# Side-chain changes in a nanobody directed at a uracil-DNA glycosylase-like protein

A site that mixes charged and nonpolar side chains across helices and strands poses a chemical problem: a binder must cover the nonpolar surface without leaving buried charges or backbone groups unpaired. A nanobody (VHH) was varied against such a site on a uracil-DNA glycosylase-like domain-containing protein from Alphaproteobacteria. All structures and binding outcomes were computed, and none came from measurement.

Target sequence: MIVQGFDPIADSDARILILGSMPGIASLEANQYYGHPRNAFWRIMGDVYGAGLKRPYAERTTILKEQGVAVWDVLKLCHREGSLDSNIKDEVPNDFERFFAHHPHIQRVVLNGGKASSSFERYVAPVFQELVVRSAPSTSPAYAAIRYEAKCERWRDALTAV

Starting nanobody: EVQLVESGGGLVKPGGSLRLSCAASGFTVRDNKMFWFRQAPGKEREFVSAIKTDGSTDYADSVKGRFTISRDNAKNSLYLQMNSLRAEDTAVYYCVTRIAEINVWKFYWGQGTLVTVSS

The predicted pose of the binder on its target:
């Protein structure tokens, strides 16, 4: 089964780009970034920017754009078989050269978890040389290694520290 | 000053082998993630292989089983053993390091070495 990622949430004046690897099943079903109800992303966006779950999705994305925050994924397409997948995967990255040309003010990339980080190194790093890159702990509910408060603190540091 | 100098490229027939080397200075290969990338004529640069600081390795699907990345920490050098070469492996090969300083990543690239696979 071919999985296709979302268009970015971004205004042309964005300064921060948050990248995941590819939307999960719950996000695809909801047609929303980080749509799984237990994904910590929107809770963190609430605590950092006021773009939290008390607001409808459209308001959350508007607040992020007003704060200069863009949201996207590294991968545009991948091949994924059923629910018990084999390793027949053909990853296609998004066109970051074009994206950065249309968003020339991005100064920082924050990578959501290890898969986003490794995908970035494979596909994005070769086309970008003046990029501040920060890693942040995965917001996935499957990543329970650190409690929410510590996870949120590390995200705030990744997004706001100089 | 960070420097990466690749060598070992050349002309080889399909099915042949080459060993690429990268001499590093200005940083320690042991302490930094190291990569090989390549760029075929008219194409974008693409990932070939990586070796992490803990010694674990990663490969693009197109080269798995044929290429082997390794390092020699005492010589501060990175290697790529390329076996069973194919015409599509023709490219300029780059040695690359990612240096991370206080949550800031910088990528440094060598000048590259040309590998031509042709009968």
């Amino acid at each position: 089964m071919i999985v296709q990622g979302f268009d970015p949430i971004a205004d042309s004046d964005a300064r921060i780009l948050i990248l995941g690897s590819m939307p999960g099943i719950a996000s695809l079903e909801a047609n929303q970034y980080y749509g799984h109800p237990r994904n910590a992303f929107w809770r963190i966006m609430g605590d950092v920017y006021g773009a939290g779950l008390k607001r409808p999705y459209a308001e959350r994305t508007t607040i992020l754009k007003e704060q200069g925050v863009a949201v996207w994924d590294v991968l545009k397409l991948c091949h994924r078989e059923g629910s018990l997948d084999s390793n027949i995967k053909d990853e296609v990255p998004n066109d970051f050269e074009r994206f950065f040309a249309h968003h020339p003010h991005i100064q920082r990339v924050v990578l959501n978890g290890g898969k986003a980080s490794s995908s970035f190194e494979r596909y994005v790093a070769p086309v970008f040389q003046e990029l501040v890159v920060r890693s942040a702990p995965s917001t996935s509910p499957a990543y329970a290694a650190i409690r929410y408060e510590a996870k949120c603190e590390r995200w705030r540091d990744a997004l706001t520290a100089v | 000053e960070v420097q990466l100098v690749e060598s070992g490229g050349g002309l080889v027939k399909p099915g042949g082998s080459l060993r690429l080397s990268c001499a590093a200075s200005g940083f320690t290969v042991r302490d930094n993630k190291m990569f090989w990338f390549r760029q075929a004529p008219g194409k974008e640069r693409e990932f070939v292989s990586a070796i992490k600081t803990d010694g674990s390795t990663d490969y693009a699907d197109s080269v798995k089983g044929r290429f082997t990345i390794s390092r020699d920490n005492a010589k501060n050098s990175l290697y790529l053993q390329m076996n069973s070469l194919r015409a599509e492996d023709t490219a300029v090969y780059y040695c690359v390091t990612r240096i991370a300083e206080i949550n800031v990543w910088k990528f440094y690239w060598g000048q590259g070495t040309l590998v031509t696979v042709s009968s």

Numbering ran sequentially along each chain, without an antibody scheme. Each trial was built on and compared with the reference, the best design up to that point.

## Trial 1: A100D and N103Y

In the binder's CDR3, Ala100 had no steady target contact, and Asn103 only brushed target Val133 and Arg134. Bearing both changes, the binder was predicted to bind more strongly, and it became the reference. Tyr103 formed a backbone-to-backbone hydrogen bond with Ser135 in a target strand and lay against target Arg154, while Asp100 found no partner. The contacts pointed to Tyr103, but neither change was tested alone.

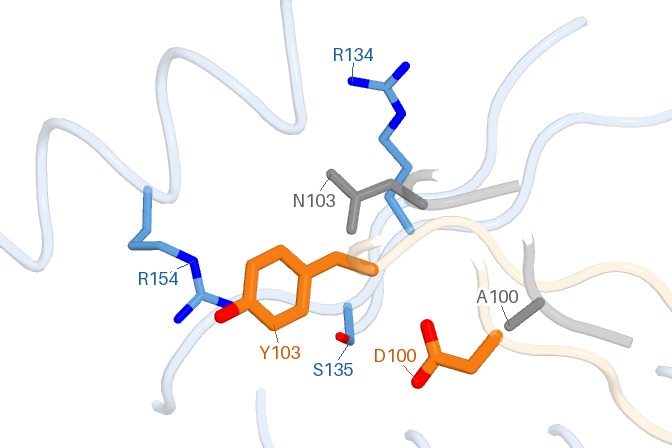
N103Y and A100D near target Arg134, Ser135 and Arg154, with old side chains gray, new ones orange and target residues blue. Only one of the repeated predictions is pictured each time, with dashes for its possible hydrogen bonds; only those that persist from model to model count as bonds in the text.

## Trial 2: K33R and F107W

Lys33 in CDR1 formed a salt bridge with target Glu121, and Phe107 in CDR3 rested on the target's helical Phe120, Glu121 and Ala125. The pair greatly weakened predicted affinity. No reliable binding mode emerged. Both changes preserved chemical class but added bulk, suggesting crowding at one or both positions.

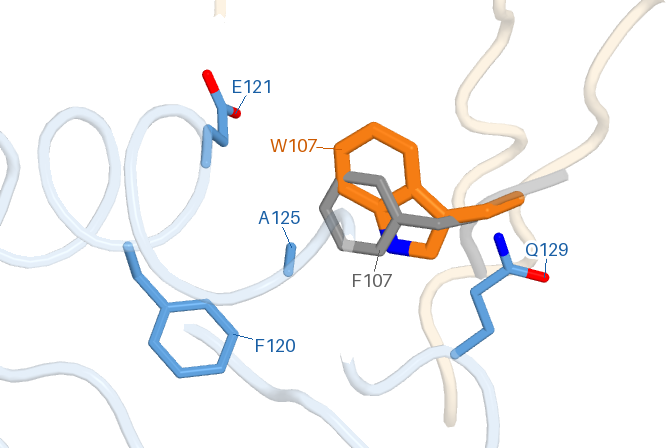
F107W beside target Phe120, Glu121, Ala125 and Gln129.

## Trial 3: E101N and W105L

Within CDR3, Glu101 had no steady contact, whereas Trp105 touched target Leu111, Ser117, Phe120, Glu121 and Val133 and paired its backbone with that of Val133. On this prediction, the changes would make binding much weaker. The binder could not be placed with confidence. Loss of the broad indole ring, which spanned helix and strand, was the likelier cause.

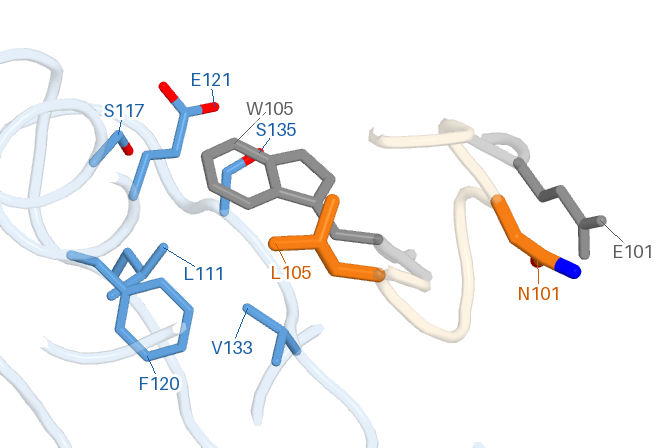
W105L and E101N laid onto the reference pose, with target Leu111, Phe120 and Val133.

## Trial 4: Y103P and V104W

In CDR3, Tyr103 engaged target Ser135 and Arg154, and Val104 lay against target Arg134. Computed affinity went sharply down, and the pose became uncertain. Proline lacks an amide hydrogen and restricts the backbone, so it may have disrupted strand pairing. The bulky tryptophan could equally have been responsible.

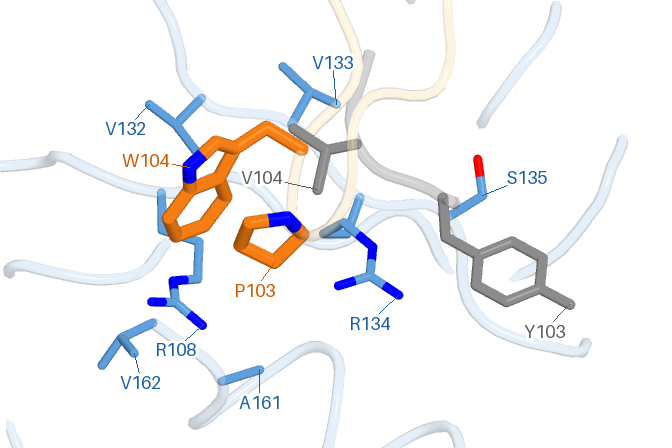
V104W and Y103P near target Val132, Val133, Arg134 and Ser135.

## Trial 5: V104A

This change shortened the CDR3 valine that met target Arg134. With alanine there, the binder was predicted to bind about as strongly, and the reference was kept. Ala104 only grazed target Val132, Val133 and Arg134. Binder Tyr103 traded target Arg154 for packing and a backbone hydrogen bond with Arg134, and binder Phe107 lost target Phe120. The valine's packing thus appeared dispensable or readily compensated.

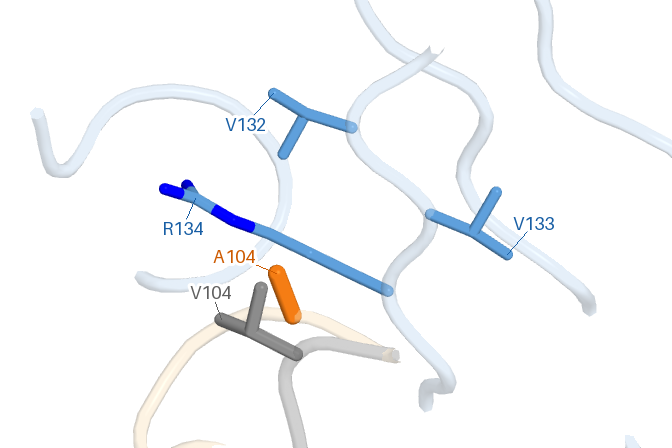
V104A beside target Val132, Val133 and Arg134.

## Trial 6: W105L

Binder Trp105, which reached from target Leu111 and Val133 to the helix carrying Phe120, was replaced alone. The change greatly weakened predicted affinity and left no dependable pose. It was therefore sufficient for a loss like that in trial 3, probably because leucine, though hydrophobic, covered too little surface.

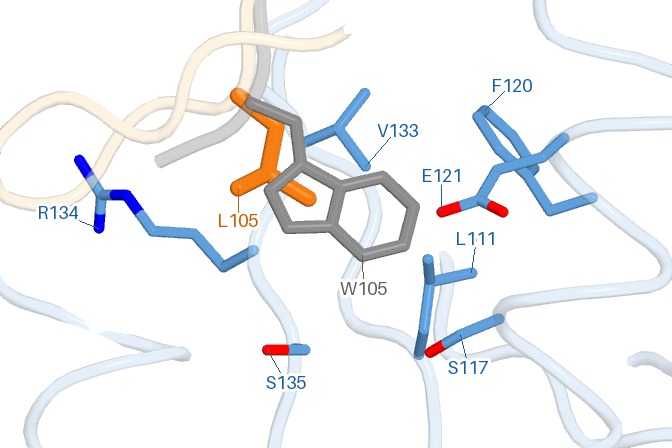
W105L among target Leu111, Ser117, Phe120, Glu121 and Val133.

## Trial 7: W105L and F107I

Both CDR3 aromatics touched target Phe120 and Glu121, and both were exchanged for branched aliphatic residues. The calculation indicated much weaker binding, with no trustworthy placement. Isoleucine evidently did not compensate for the missing indole, although its own effect could not be separated.

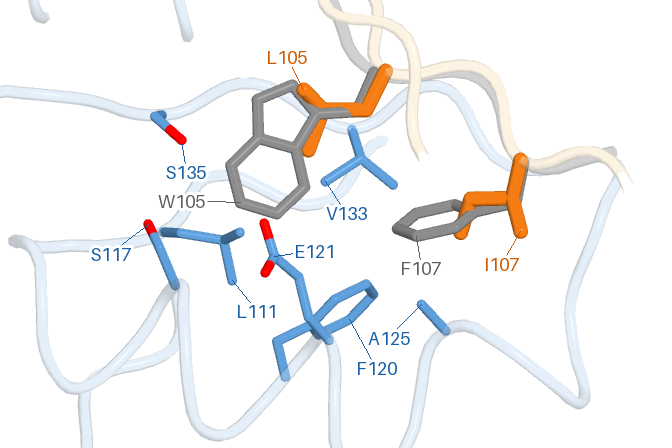
W105L and F107I with target Leu111, Phe120, Glu121, Ala125 and Val133.

## Trial 8: Y103G and W105L

Binder Tyr103 and Trp105 hydrogen-bonded to the target backbone at Ser135 and Val133, respectively. Modelled affinity went down. Leu105 kept the backbone bond but packed only against Val133, and Gly103 made a backbone hydrogen bond to target Arg134. Packing against target Glu121 passed from binder Lys33 to Arg98, while binder Arg45 and Phe107 lost target Pro126 and Phe120, respectively. The loss was milder than with W105L alone, perhaps because the loop could resettle without the tyrosine.

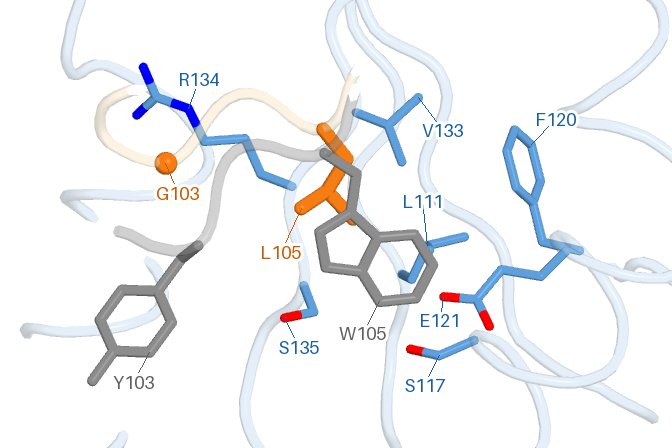
W105L and Y103G near target Phe120, Val133, Arg134 and Ser135.

## Trial 9: K33N and Y103L

Binder Lys33 paired with target Glu121, and the binder's Tyr103 lay against target Arg154. Carrying both changes, the binder was expected to bind less strongly. Its position was unresolved. Removal of the positive charge, the aromatic ring or both could have accounted for the result.

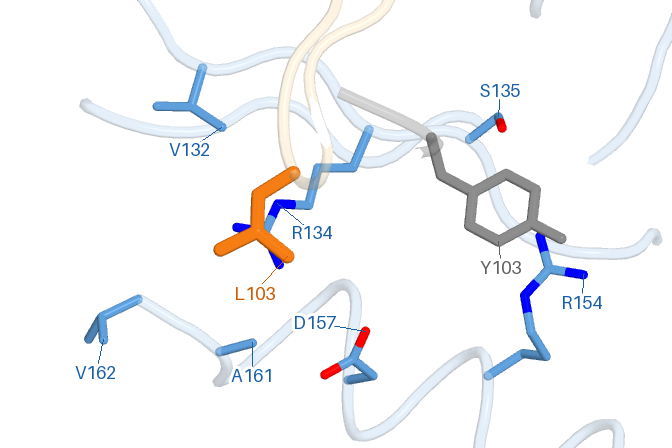
Y103L laid onto the reference pose, near target Arg134, Ser135 and Arg154.

## Trial 10: F107Y

This change added a hydroxyl to binder Phe107, which contacted target Phe120, Glu121 and Ala125. It weakened predicted affinity, and no pose was well supported. The hydroxyl may have lacked room or a hydrogen-bonding partner against the helical surface.

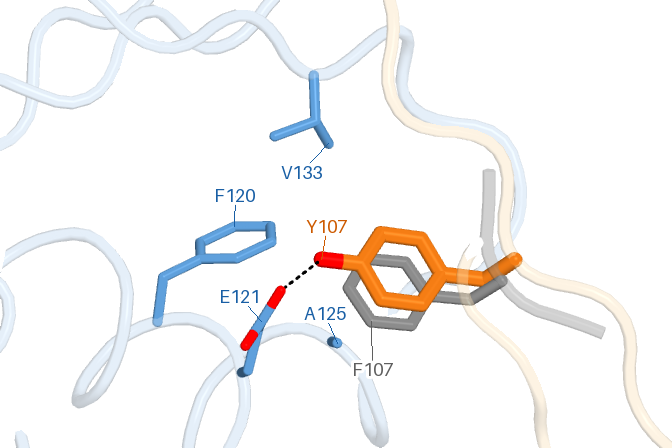
F107Y beside target Phe120, Glu121, Ala125 and Val133.

## Trial 11: W105D

Aspartate replaced binder Trp105, whose contacts included target Leu111, Phe120 and Glu121. On this prediction, binding would be far weaker. No reliable complex was obtained. The short carboxylate probably forfeited nonpolar packing while bringing a like charge toward Glu121.

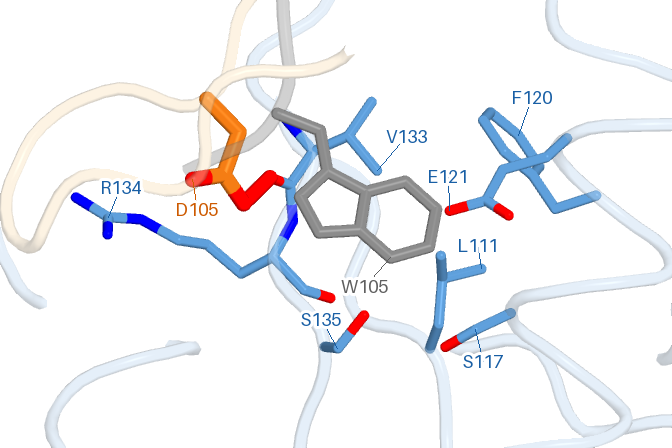
W105D among target Leu111, Ser117, Phe120, Glu121 and Val133.

## Trial 12: W105F

A smaller aromatic replaced binder Trp105 where it bridged target Ser117, Phe120, Leu111 and Val133. Computed affinity fell steeply, and the binding mode was undefined. Aromatic character alone seemed insufficient, implying that the indole's size or shape mattered.

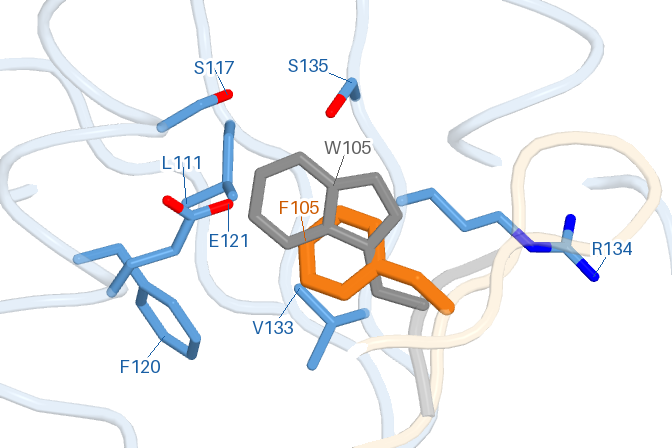
W105F with target Leu111, Ser117, Phe120 and Val133.

## Trial 13: Y103D and W105L

These changes removed the binder's tyrosine at target Arg154 and its tryptophan at target Leu111 and Phe120. The resulting binder was predicted to bind less strongly. Asp103 only skimmed target Val133 and Arg134, Leu105 retained just the packing and backbone bond with Val133, and binder Arg98 gained packing against target Glu121. As in trial 8, a smaller residue at position 103 softened the W105L penalty, so glycine's flexibility was unlikely to be the sole explanation.

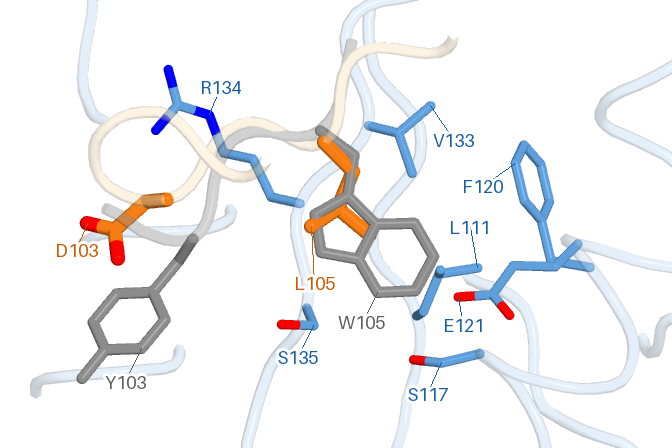
W105L and Y103D near target Phe120, Val133, Arg134 and Ser135.

## Trial 14: F107G

Glycine removed the CDR3 ring that covered target Phe120, Glu121 and Ala125. The change severely weakened modelled affinity, and the binder had no assured placement. Lost packing and a looser loop were both plausible causes.

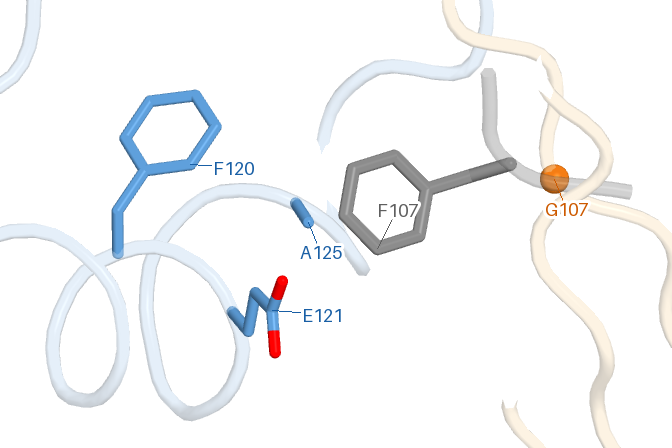
F107G beside target Phe120, Glu121 and Ala125.

## Trial 15: D58R

Asp58 in CDR2 formed a salt bridge with Arg122 in a target helix. Reversing its charge was predicted to make binding much weaker. No convincing pose remained, probably because a long cationic side chain repelled or crowded Arg122.

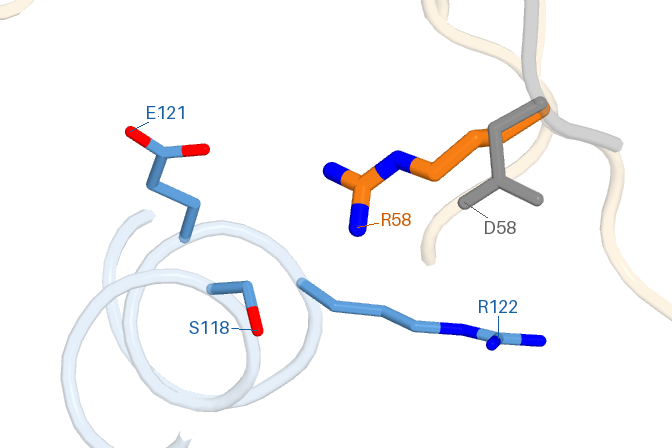
D58R near target Ser118, Glu121 and Arg122.

## Trial 16: I102N

Ile102 in CDR3 had no steady contact with the target. Computed affinity went sharply up, and the variant became the reference. Asn102 likewise made no steady contact, although binder Trp105 gained packing against target Ser135. The contacts did not explain so large a gain. Asparagine may have suited a turn or a solvent-exposed position better than isoleucine.

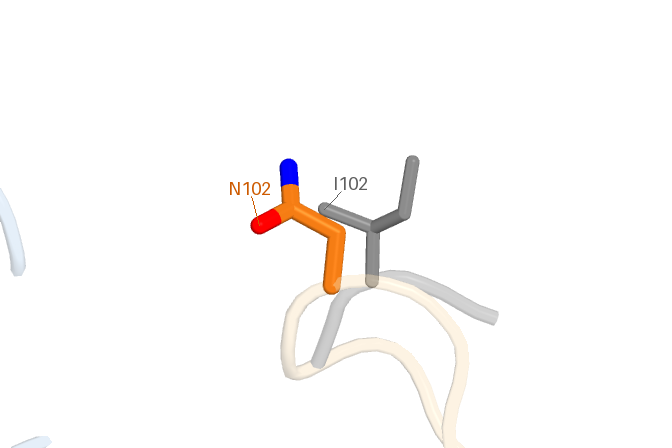
I102N, with no target residue close enough to be drawn.

## Trial 17: R98K

Arg98 in CDR3 formed a salt bridge with target Glu121. Bearing lysine instead, the binder was predicted to bind more strongly, and the change was carried forward. Lys98 kept the salt bridge and also packed against Glu121. Binder Trp105 picked up contact with target Phe120, as seen in earlier models. The slimmer cation may have allowed a closer fit against the helix.

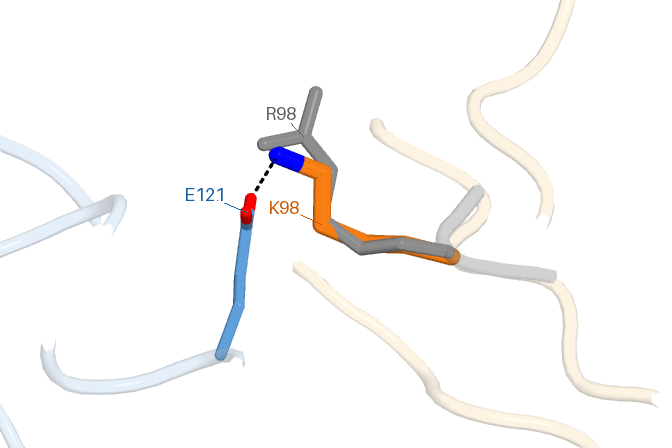
R98K beside target Glu121.

## The design carrying R98K, A100D, I102N and N103Y

The best design overall combined the changes from trials 1, 16 and 17. Its interface was modelled with confidence, and its predicted binding was far stronger than that of the starting nanobody.

Final sequence: EVQLVESGGGLVKPGGSLRLSCAASGFTVRDNKMFWFRQAPGKEREFVSAIKTDGSTDYADSVKGRFTISRDNAKNSLYLQMNSLRAEDTAVYYCVTKIDENYVWKFYWGQGTLVTVSS

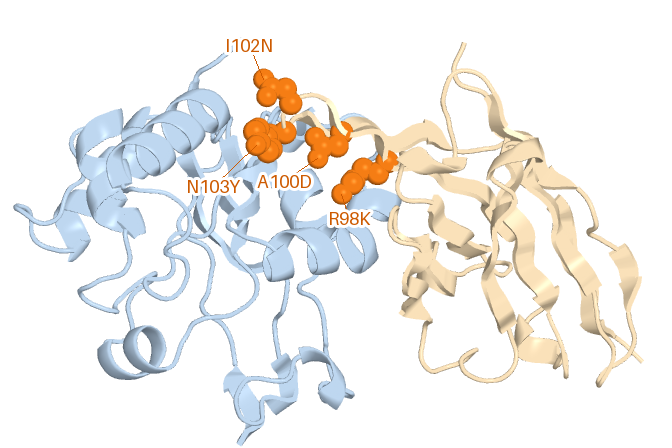
The whole final complex, with the target pale blue, the binder pale orange and side chains that differ from the start as orange spheres.

The predictions favored an interface centered on two CDR3 aromatics. Trp105 spanned the target's helix and strands while pairing with the backbone of target Val133, and Phe107 covered target Phe120, Glu121 and Ala125. Binder Tyr103 extended the backbone pairing to target Ser135. Nearby, the binder fared better with asparagine than isoleucine at position 102 and tolerated valine or alanine at 104.

Around this core, the predictions favored lysines at binder positions 33 and 98, both paired with target Glu121, although position 33 was never varied alone. Binder Phe35 also met Glu121, Phe47 and Tyr59 met target Arg122, and Phe37 and Trp109 met target Pro126, but these positions went untested, as did binder Glu44 near the like-charged target Glu97.

The predictions disfavored leucine, phenylalanine or aspartate at binder position 105, removal or hydroxylation of the ring at 107, and the pairs K33R with F107W and Y103P with V104W. They also argued against arginine at position 58, even though the Asp58 salt bridge was absent from the final model. Overall, they favored a binder offering tryptophan and phenylalanine to the nonpolar patch, backbone partners to the strand, and positive charge toward target Glu121 but away from Arg122.